Changing a minibinder for a DUF427 domain-containing protein

The target is a DUF427 domain-containing protein, with this sequence: MTQTGEKLTIRDARTGRTIAEARADQYQKVEGNWYIDPAAVEQRVLKTTAHEYRCPYKGRCFYVDFEDGGDRTERVAWIYDDPKPGWEHIKGQYGFYAGETAAKFGKTREDARP

The starting minibinder is: MKYHPGPPQEPEEVLSSKVFKVSKNSFIKIDKAIDVFGEKQVEVIIFDKNGKILFHTAFYEDYLLKMSLEELLDFVIKNYPDYIKEQ

Structure prediction before any mutation:
Amino acid sequence: MTQTGEKLTIRDARTGRTIAEARADQYQKVEGNWYIDPAAVEQRVLKTTAHEYRCPYKGRCFYVDFEDGGDRTERVAWIYDDPKPGWEHIKGQYGFYAGETAAKFGKTREDARP
Amino acid sequence: MKYHPGPPQEPEEVLSSKVFKVSKNSFIKIDKAIDVFGEKQVEVIIFDKNGKILFHTAFYEDYLLKMSLEELLDFVIKNYPDYIKEQ
Repeated sequence: MTQTGEKLTIRDARTGRTIAEARADQYQKVEGNWYIDPAAVEQRVLKTTAHEYRCPYKGRCFYVDFEDGGDRTERVAWIYDDPKPGWEHIKGQYGFYAGETAAKFGKTREDARP
Repeated sequence: MKYHPGPPQEPEEVLSSKVFKVSKNSFIKIDKAIDVFGEKQVEVIIFDKNGKILFHTAFYEDYLLKMSLEELLDFVIKNYPDYIKEQ
């Protein structure tokens, strides 16, 4: 599992294709989940969908799918476009489940530590 | 109150599920489910006759988890009326 302060690499669990490669200054961990700056995410393989989810605490987000060359994995990420007061720091970052949670959902995985 | 810090994924098990037609153009799907962590959840999706999702949320609060699907319907209509289309 990646610890905060390390390089963070996120892959689509089904294909192994890279979704994100983030330096320590390009991501944060919030409530146990990764929030990654768009500059560190391979946006060409991510499709923000019209499927909104409203968190009672954090506000509105949209699910993001992985899609590359006909391979698709639904709900690999989310993006809060309208966070509630107190959550502004995650606005526009790509959210990903982390560690064992990500492994249980089977949508994404992190690279192993060297 | 328990909550999970990220948006829902596919549940491990759906315990009960119903789609309610609340008007000509508004439908509410309510699922009581168990997530992959073994935690109970209520998922609510409000959608139109064309299947467009107008609202999606999940609840983990004990008092909501204990409601029947019909009680949850009444709760949703009372608390989220702006997402229910009459036309």

Every structure and effect described here is a computed prediction, not a measurement.

Would changing the binder's D to I at position 31 and F to L at position 55 hurt how it sticks to the target?

Prediction: No, it should help. Position 31 has no steady target contact either way. Strand position 55 rests against the target's R54 as F or L, so an aromatic ring seems unnecessary there. The binder's Q9 also gains contact with target K107. Neither change can be credited alone, and both carry forward in the incumbent, the best design so far.

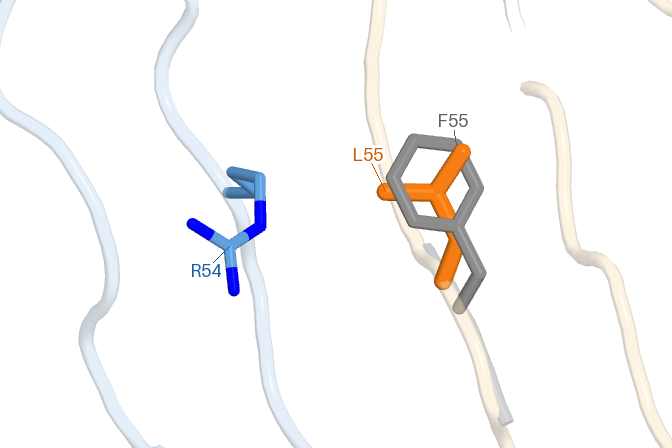
F to L at position 55 beside target R54, with the old side chain gray, the new one orange and target residues blue. Only one of the repeated predictions is pictured each time, with dashes for its possible hydrogen bonds; a bond that most other predictions lack is treated as absent in the text.

Is I to L at position 53 a favourable change for binding?

Prediction: Yes, favourable. This loop residue keeps its contact with target H51 and now reaches E52, although binder Y3 loses touch with target Y57. Leucine branches farther from the backbone than isoleucine, which may fit this spot better. This design becomes the incumbent.

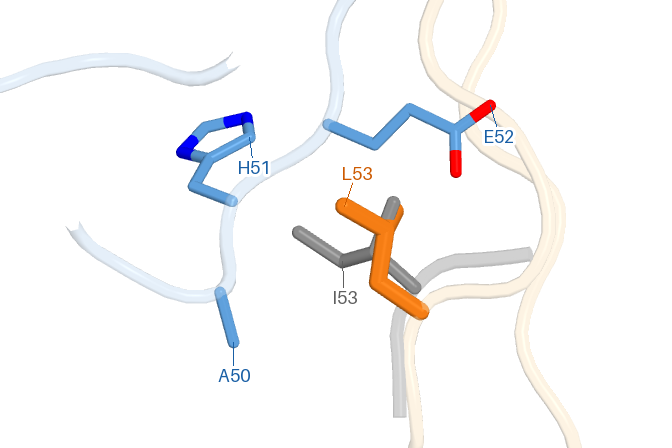
I to L at position 53, with target A50, H51 and E52.

What's the likely effect of H to Y at position 4, Q to E at 9, F to L at 37 and L to F at 69?

Prediction: Likely a gain in binding. In the N-terminal loop, H4 has no steady contact, whereas Y4 lies against target C55, P56 and Y57 and makes a backbone hydrogen bond to E31. E9 gives up glutamine's hydrogen bond to the target's R75 backbone, but its negative charge makes a salt bridge with K107.

L37 touches target T101, K104 and F105 just as F did, helix position 69 stays out of contact, and binder L53 loses target E52. Y4 and E9 are plausible sources of the gain, though neither is isolated. All four changes enter the incumbent.

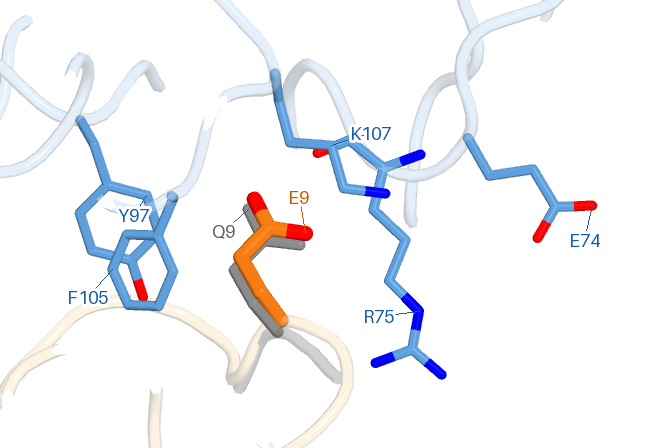
Q to E at position 9, with target E74, R75, Y97, F105 and K107.

If we introduce Y to K at position 4, P to D at 8, E to F at 9 and A to P at 58, should we expect improvement?

Prediction: No, expect a steep decline. The binder can no longer be placed reliably. The changes remove Y4's ring, E9's charge and the proline that sits against target Y53. Proline at 58 may also disturb its strand, since it lacks a backbone NH. The incumbent stays.

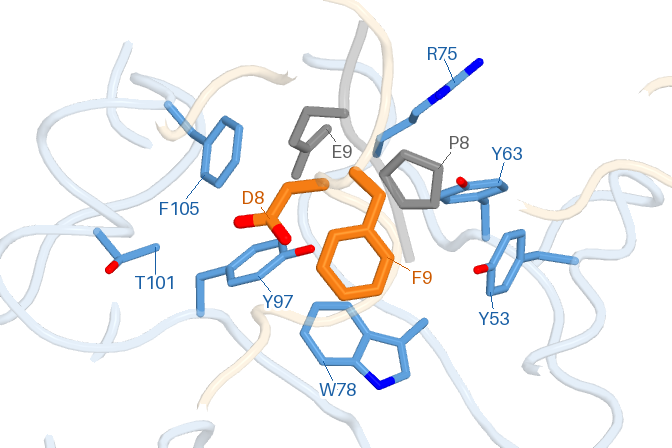
E to F at position 9 and P to D at 8, laid onto the earlier pose, with target Y53, Y63, R75, W78, Y97, T101 and F105.

Is it true that P to I at position 8 would leave binding unaffected?

Prediction: No, binding would drop sharply. P8 rests on target Y53 and makes backbone hydrogen bonds to Y63 and R75, while I8 only grazes Y53, Y63 and Y97. Nearby, binder E9 gains a salt bridge to target R75 and binder E10 loses one to K107. Isoleucine is hydrophobic too, so proline's ring shape and constrained backbone are probably what matter. P8 is kept.

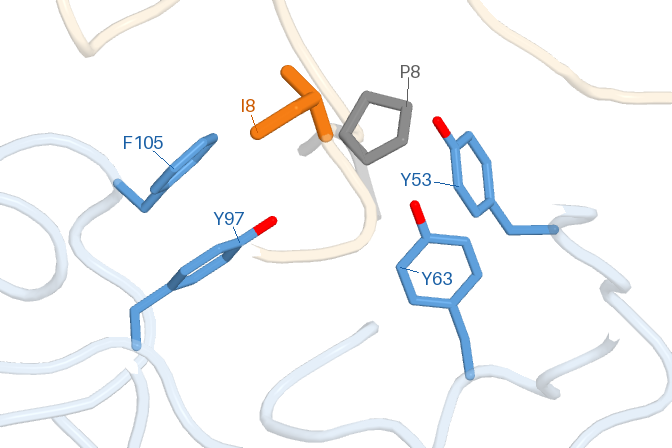
P to I at position 8, with target Y53, Y63, Y97 and F105.

True or false: P to F at position 8 with L to I at 37 strengthens binding.

Prediction: False; binding gets much weaker. No dependable arrangement of the complex emerges. Phenylalanine might seem suited to the target's tyrosines, but it cannot constrain the loop as proline does. Losing P8 could explain the result, leaving the effect of I37 at the target's helix unknown.

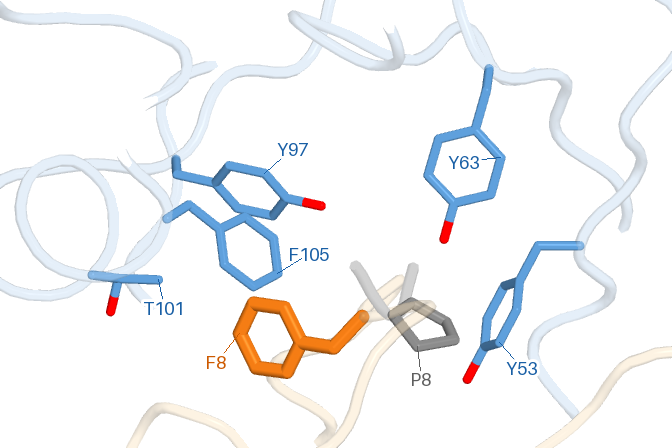
P to F at position 8, with target Y53, Y63, Y97, T101 and F105.

Would Y to W at position 3, P to S at 8, L to F at 37 and L to Q at 55 hurt binding?

Prediction: Yes, badly. The binder's position becomes uncertain. W3 adds bulk by target E31, Q55 puts a polar group by R54, and F37 restores the starting residue. Replacing P8 is again the leading suspect, this time with a small polar side chain.

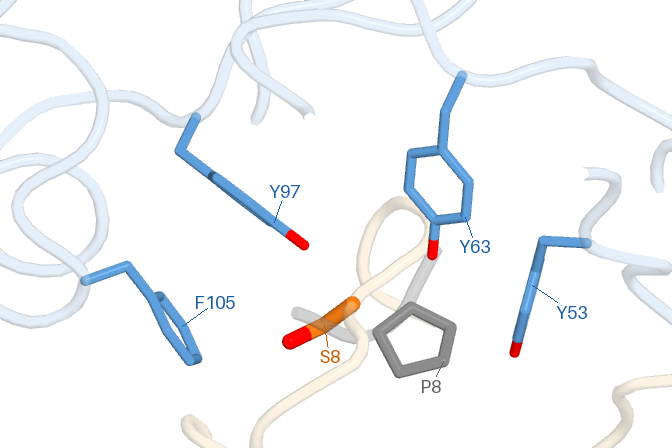
P to S at position 8, with target Y53, Y63, Y97 and F105.

Are P to R at position 7 and P to G at 8 favourable for binding?

Prediction: No, strongly unfavourable. The model finds no convincing fit. In the incumbent, P7 nestles among target Y53, C61, Y63 and W78, with a backbone hydrogen bond to Y97. A long, charged arginine followed by a flexible glycine probably sacrifices both that compact fit and the loop's stiffness.

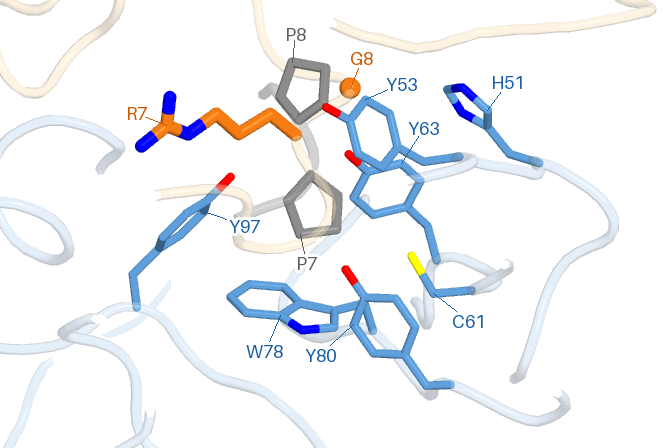
P to R at position 7 and P to G at 8, with target H51, Y53, C61, Y63, W78, Y80 and Y97.

What should we expect from A to I at position 58 and Y to W at 83?

Prediction: Likely a large loss in binding. The complex has no trustworthy pose. Binder A58 sits against target Y53, where isoleucine may be too bulky. Binder Y83 touches and hydrogen-bonds to target R54, and tryptophan lacks its hydroxyl. Either change could be responsible.

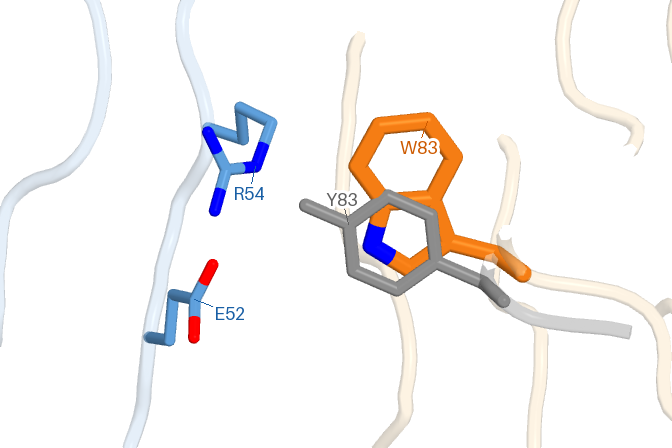
Y to W at position 83, with target E52 and R54.

With Y to K at position 4, E to Y at 9, L to F at 55 and A to P at 58, should the binder improve?

Prediction: No, expect a major decline. Both loop prolines remain, yet the binder has no reliable placement, so they are evidently not sufficient. Losing Y4's ring, losing E9's salt bridge to target K107 and putting proline in the strand are all plausible causes.

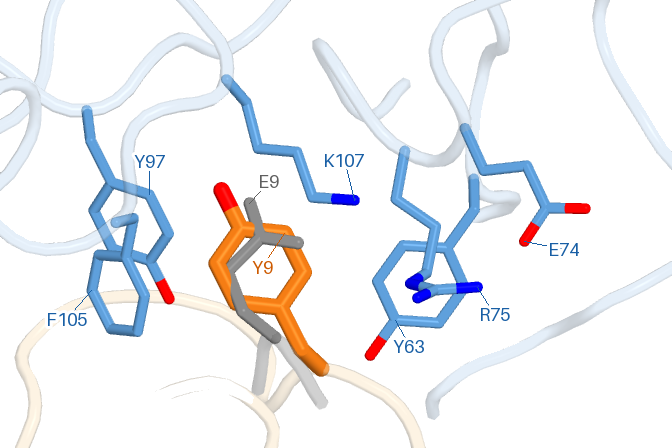
E to Y at position 9, with target Y63, E74, R75, Y97, F105 and K107.

Would binding be unaffected by P to E at position 8, E to T at 9, L to I at 53 and Y to F at 80?

Prediction: No, binding would fall a long way. The pose is unresolved. Moving the negative charge one place earlier costs P8 and leaves a short, neutral threonine to face target K107. The binder's Y80 only brushes target P56 in the incumbent, making it a less obvious suspect.

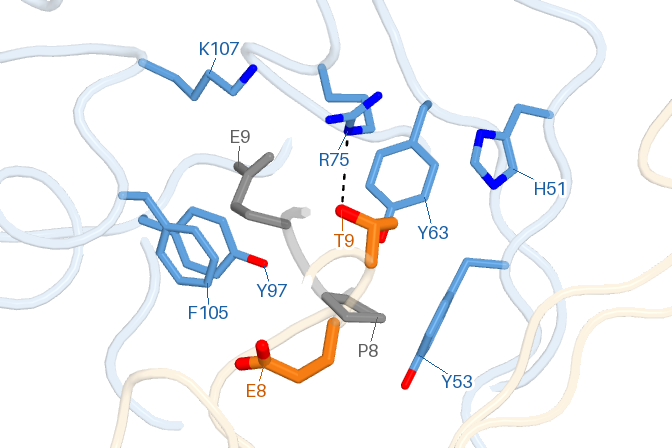
E to T at position 9 and P to E at 8, with target H51, Y53, Y63, R75, Y97, F105 and K107.

True or false: L to I at position 53, on its own, strengthens binding.

Prediction: False; binding gets weaker. Both residues touch target H51, so the contacts do not explain the difference. The result does agree with the earlier swap in the opposite direction, and leucine stays.

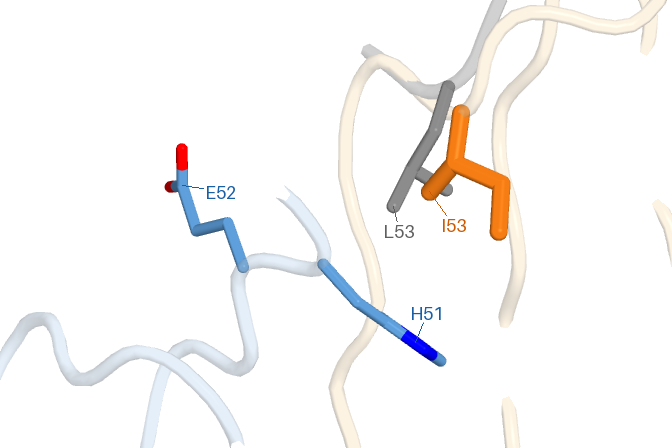
L to I at position 53, with target H51 and E52.

Would F to E at position 59 hurt the binder's hold on the target?

Prediction: Yes, it should hurt. F59, on the strand, lies against target P56. Glutamate scarcely reaches that proline, and binder Y4 loses contact with it too. An aromatic face probably suits the nonpolar proline ring better than a charged group does.

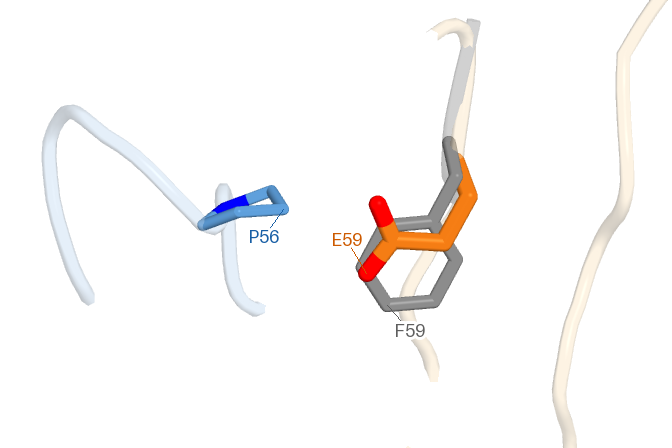
F to E at position 59, with target P56.

Is it favourable to combine P to I at position 7, P to E at 8, E to N at 9 and D to N at 35?

Prediction: No, very unfavourable. The model cannot settle on a binding arrangement. Both prolines that meet the target's aromatic cluster are gone, along with the charge that pairs with K107. Those losses obscure any effect of position 35, which touches target F105 in the incumbent.

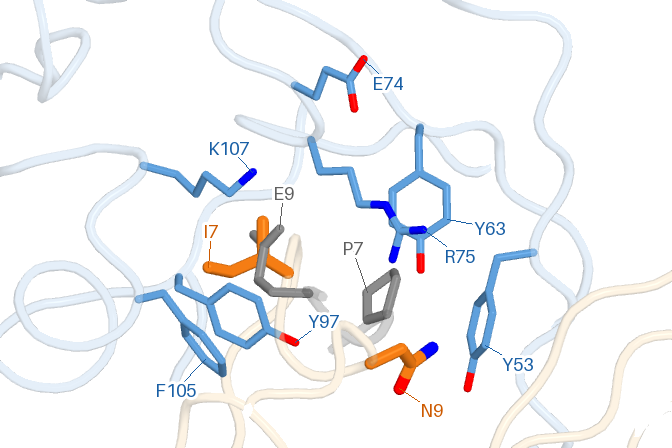
P to I at position 7 and E to N at 9, laid onto the earlier pose, with target Y53, Y63, E74, R75, Y97, F105 and K107.

What's the likely effect of A to M at position 58 and F to Y at 59?

Prediction: Likely a loss in binding. The larger side chains keep their contacts with target Y53 and P56, respectively. Binder Y4 gains a backbone hydrogen bond to target K58, but binder E10 loses its contact and salt bridge with R75. The added bulk may shift the interface a little.

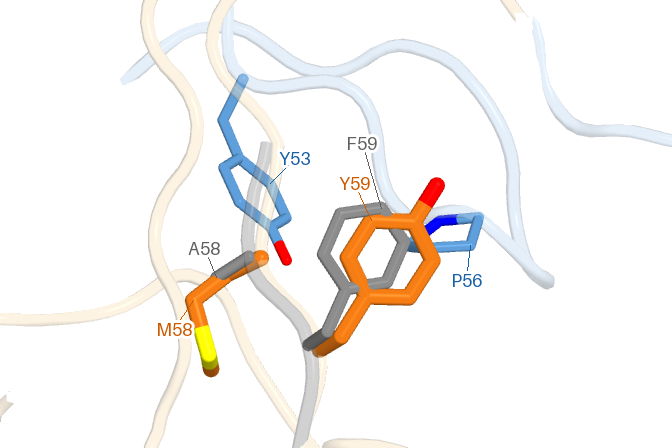
A to M at position 58 and F to Y at 59, with target Y53 and P56.

If we introduce G to Q at position 6 and A to K at 58, should we expect a better binder?

Prediction: No, expect a severe decline. No credible pose remains. G6 makes a backbone hydrogen bond to target Y97, and the loop may need glycine's small size or backbone freedom there. Lysine also brings bulk and charge next to target Y53, so the cause is ambiguous.

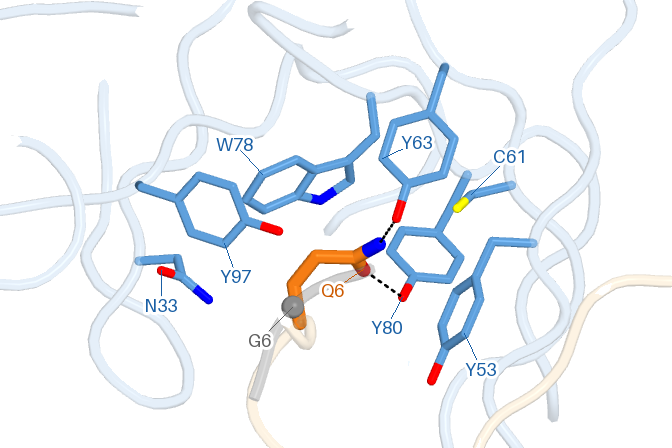
G to Q at position 6, with target N33, Y53, C61, Y63, W78, Y80 and Y97.

Is it true that Y to F at position 3 with F to E at 59 would leave binding unaffected?

Prediction: No, binding would drop greatly. F3 still touches target E31, while E59 again makes only glancing contact with P56. The loss exceeds that from E59 alone, suggesting that Y3's hydroxyl matters in this setting, although the contacts do not show why.

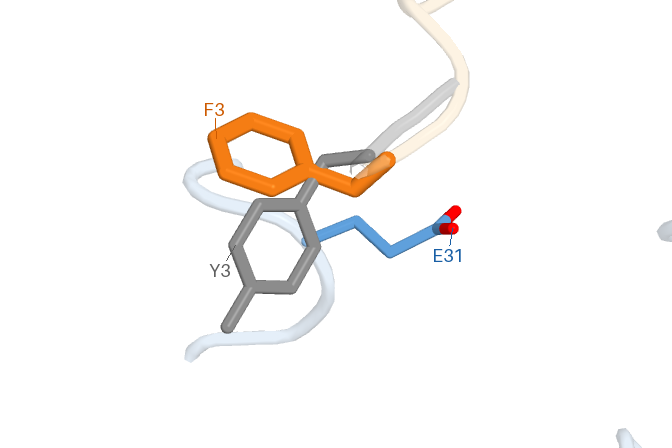
Y to F at position 3, with target E31.

True or false: Y to K at position 3, Y to H at 4, L to F at 37 and L to I at 53 strengthen binding.

Prediction: False; binding gets far weaker. Positions 3, 37 and 53 keep their partners. H4 touches target Y57 but lacks tyrosine's contacts with C55 and P56 and its backbone hydrogen bond to E31. Binder Y83 also stops resting against target R54. I53 is already predicted to cost something alone, and the reduced contact at position 4 may add to that.

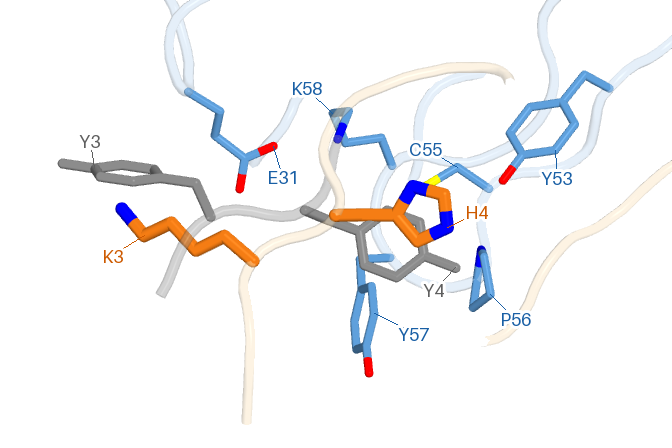
Y to H at position 4 and Y to K at 3, with target E31, Y53, C55, P56, Y57 and K58.

The best design overall is the incumbent from the third round, carrying Y4, E9, I31, L37, L53, L55 and F69. It has a confidently modelled interface and is predicted to bind far better than the start.

Its sequence is: MKYYPGPPEEPEEVLSSKVFKVSKNSFIKIIKAIDVLGEKQVEVIIFDKNGKLLLHTAFYEDYLLKMSFEELLDFVIKNYPDYIKEQ

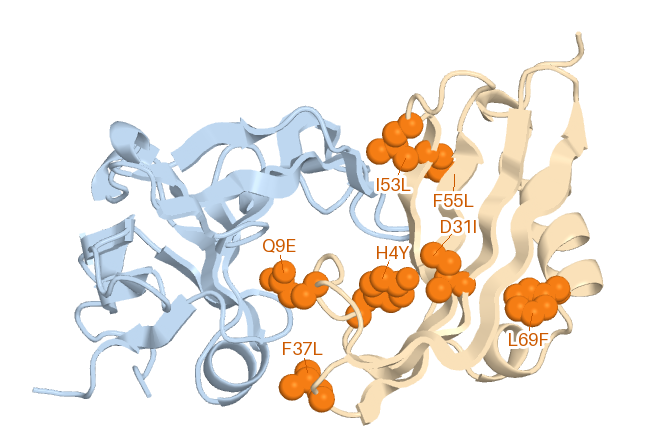
The final complex, with the target pale blue, the binder pale orange and side chains that differ from the start as orange spheres.

For this target, the predictions favour a binder loop with G6, P7 and P8 set against the aromatic cluster of target Y53, Y63, W78 and Y97. The evidence is strongest for P8: every design replacing it is predicted to bind far worse. They also favour tyrosines at binder positions 3 and 4, beside target E31 and C55 to Y57, and glutamates at 9 and 10, facing target R75 and K107, though these are never tested alone.

Elsewhere, binder V36 and L37 give the target's helix nonpolar partners, and leucine is preferred to isoleucine at 53. Along the strand, the favoured design keeps L55, hydrogen bonds from H56 and T57 to the target's R54 backbone, a small A58 and an aromatic F59 against target P56, while binder Y83 hydrogen-bonds to R54. The predictions argue against replacing the loop prolines or putting glutamate at 59 and, less directly, against bulk or proline at 58 and removing the charge at 9.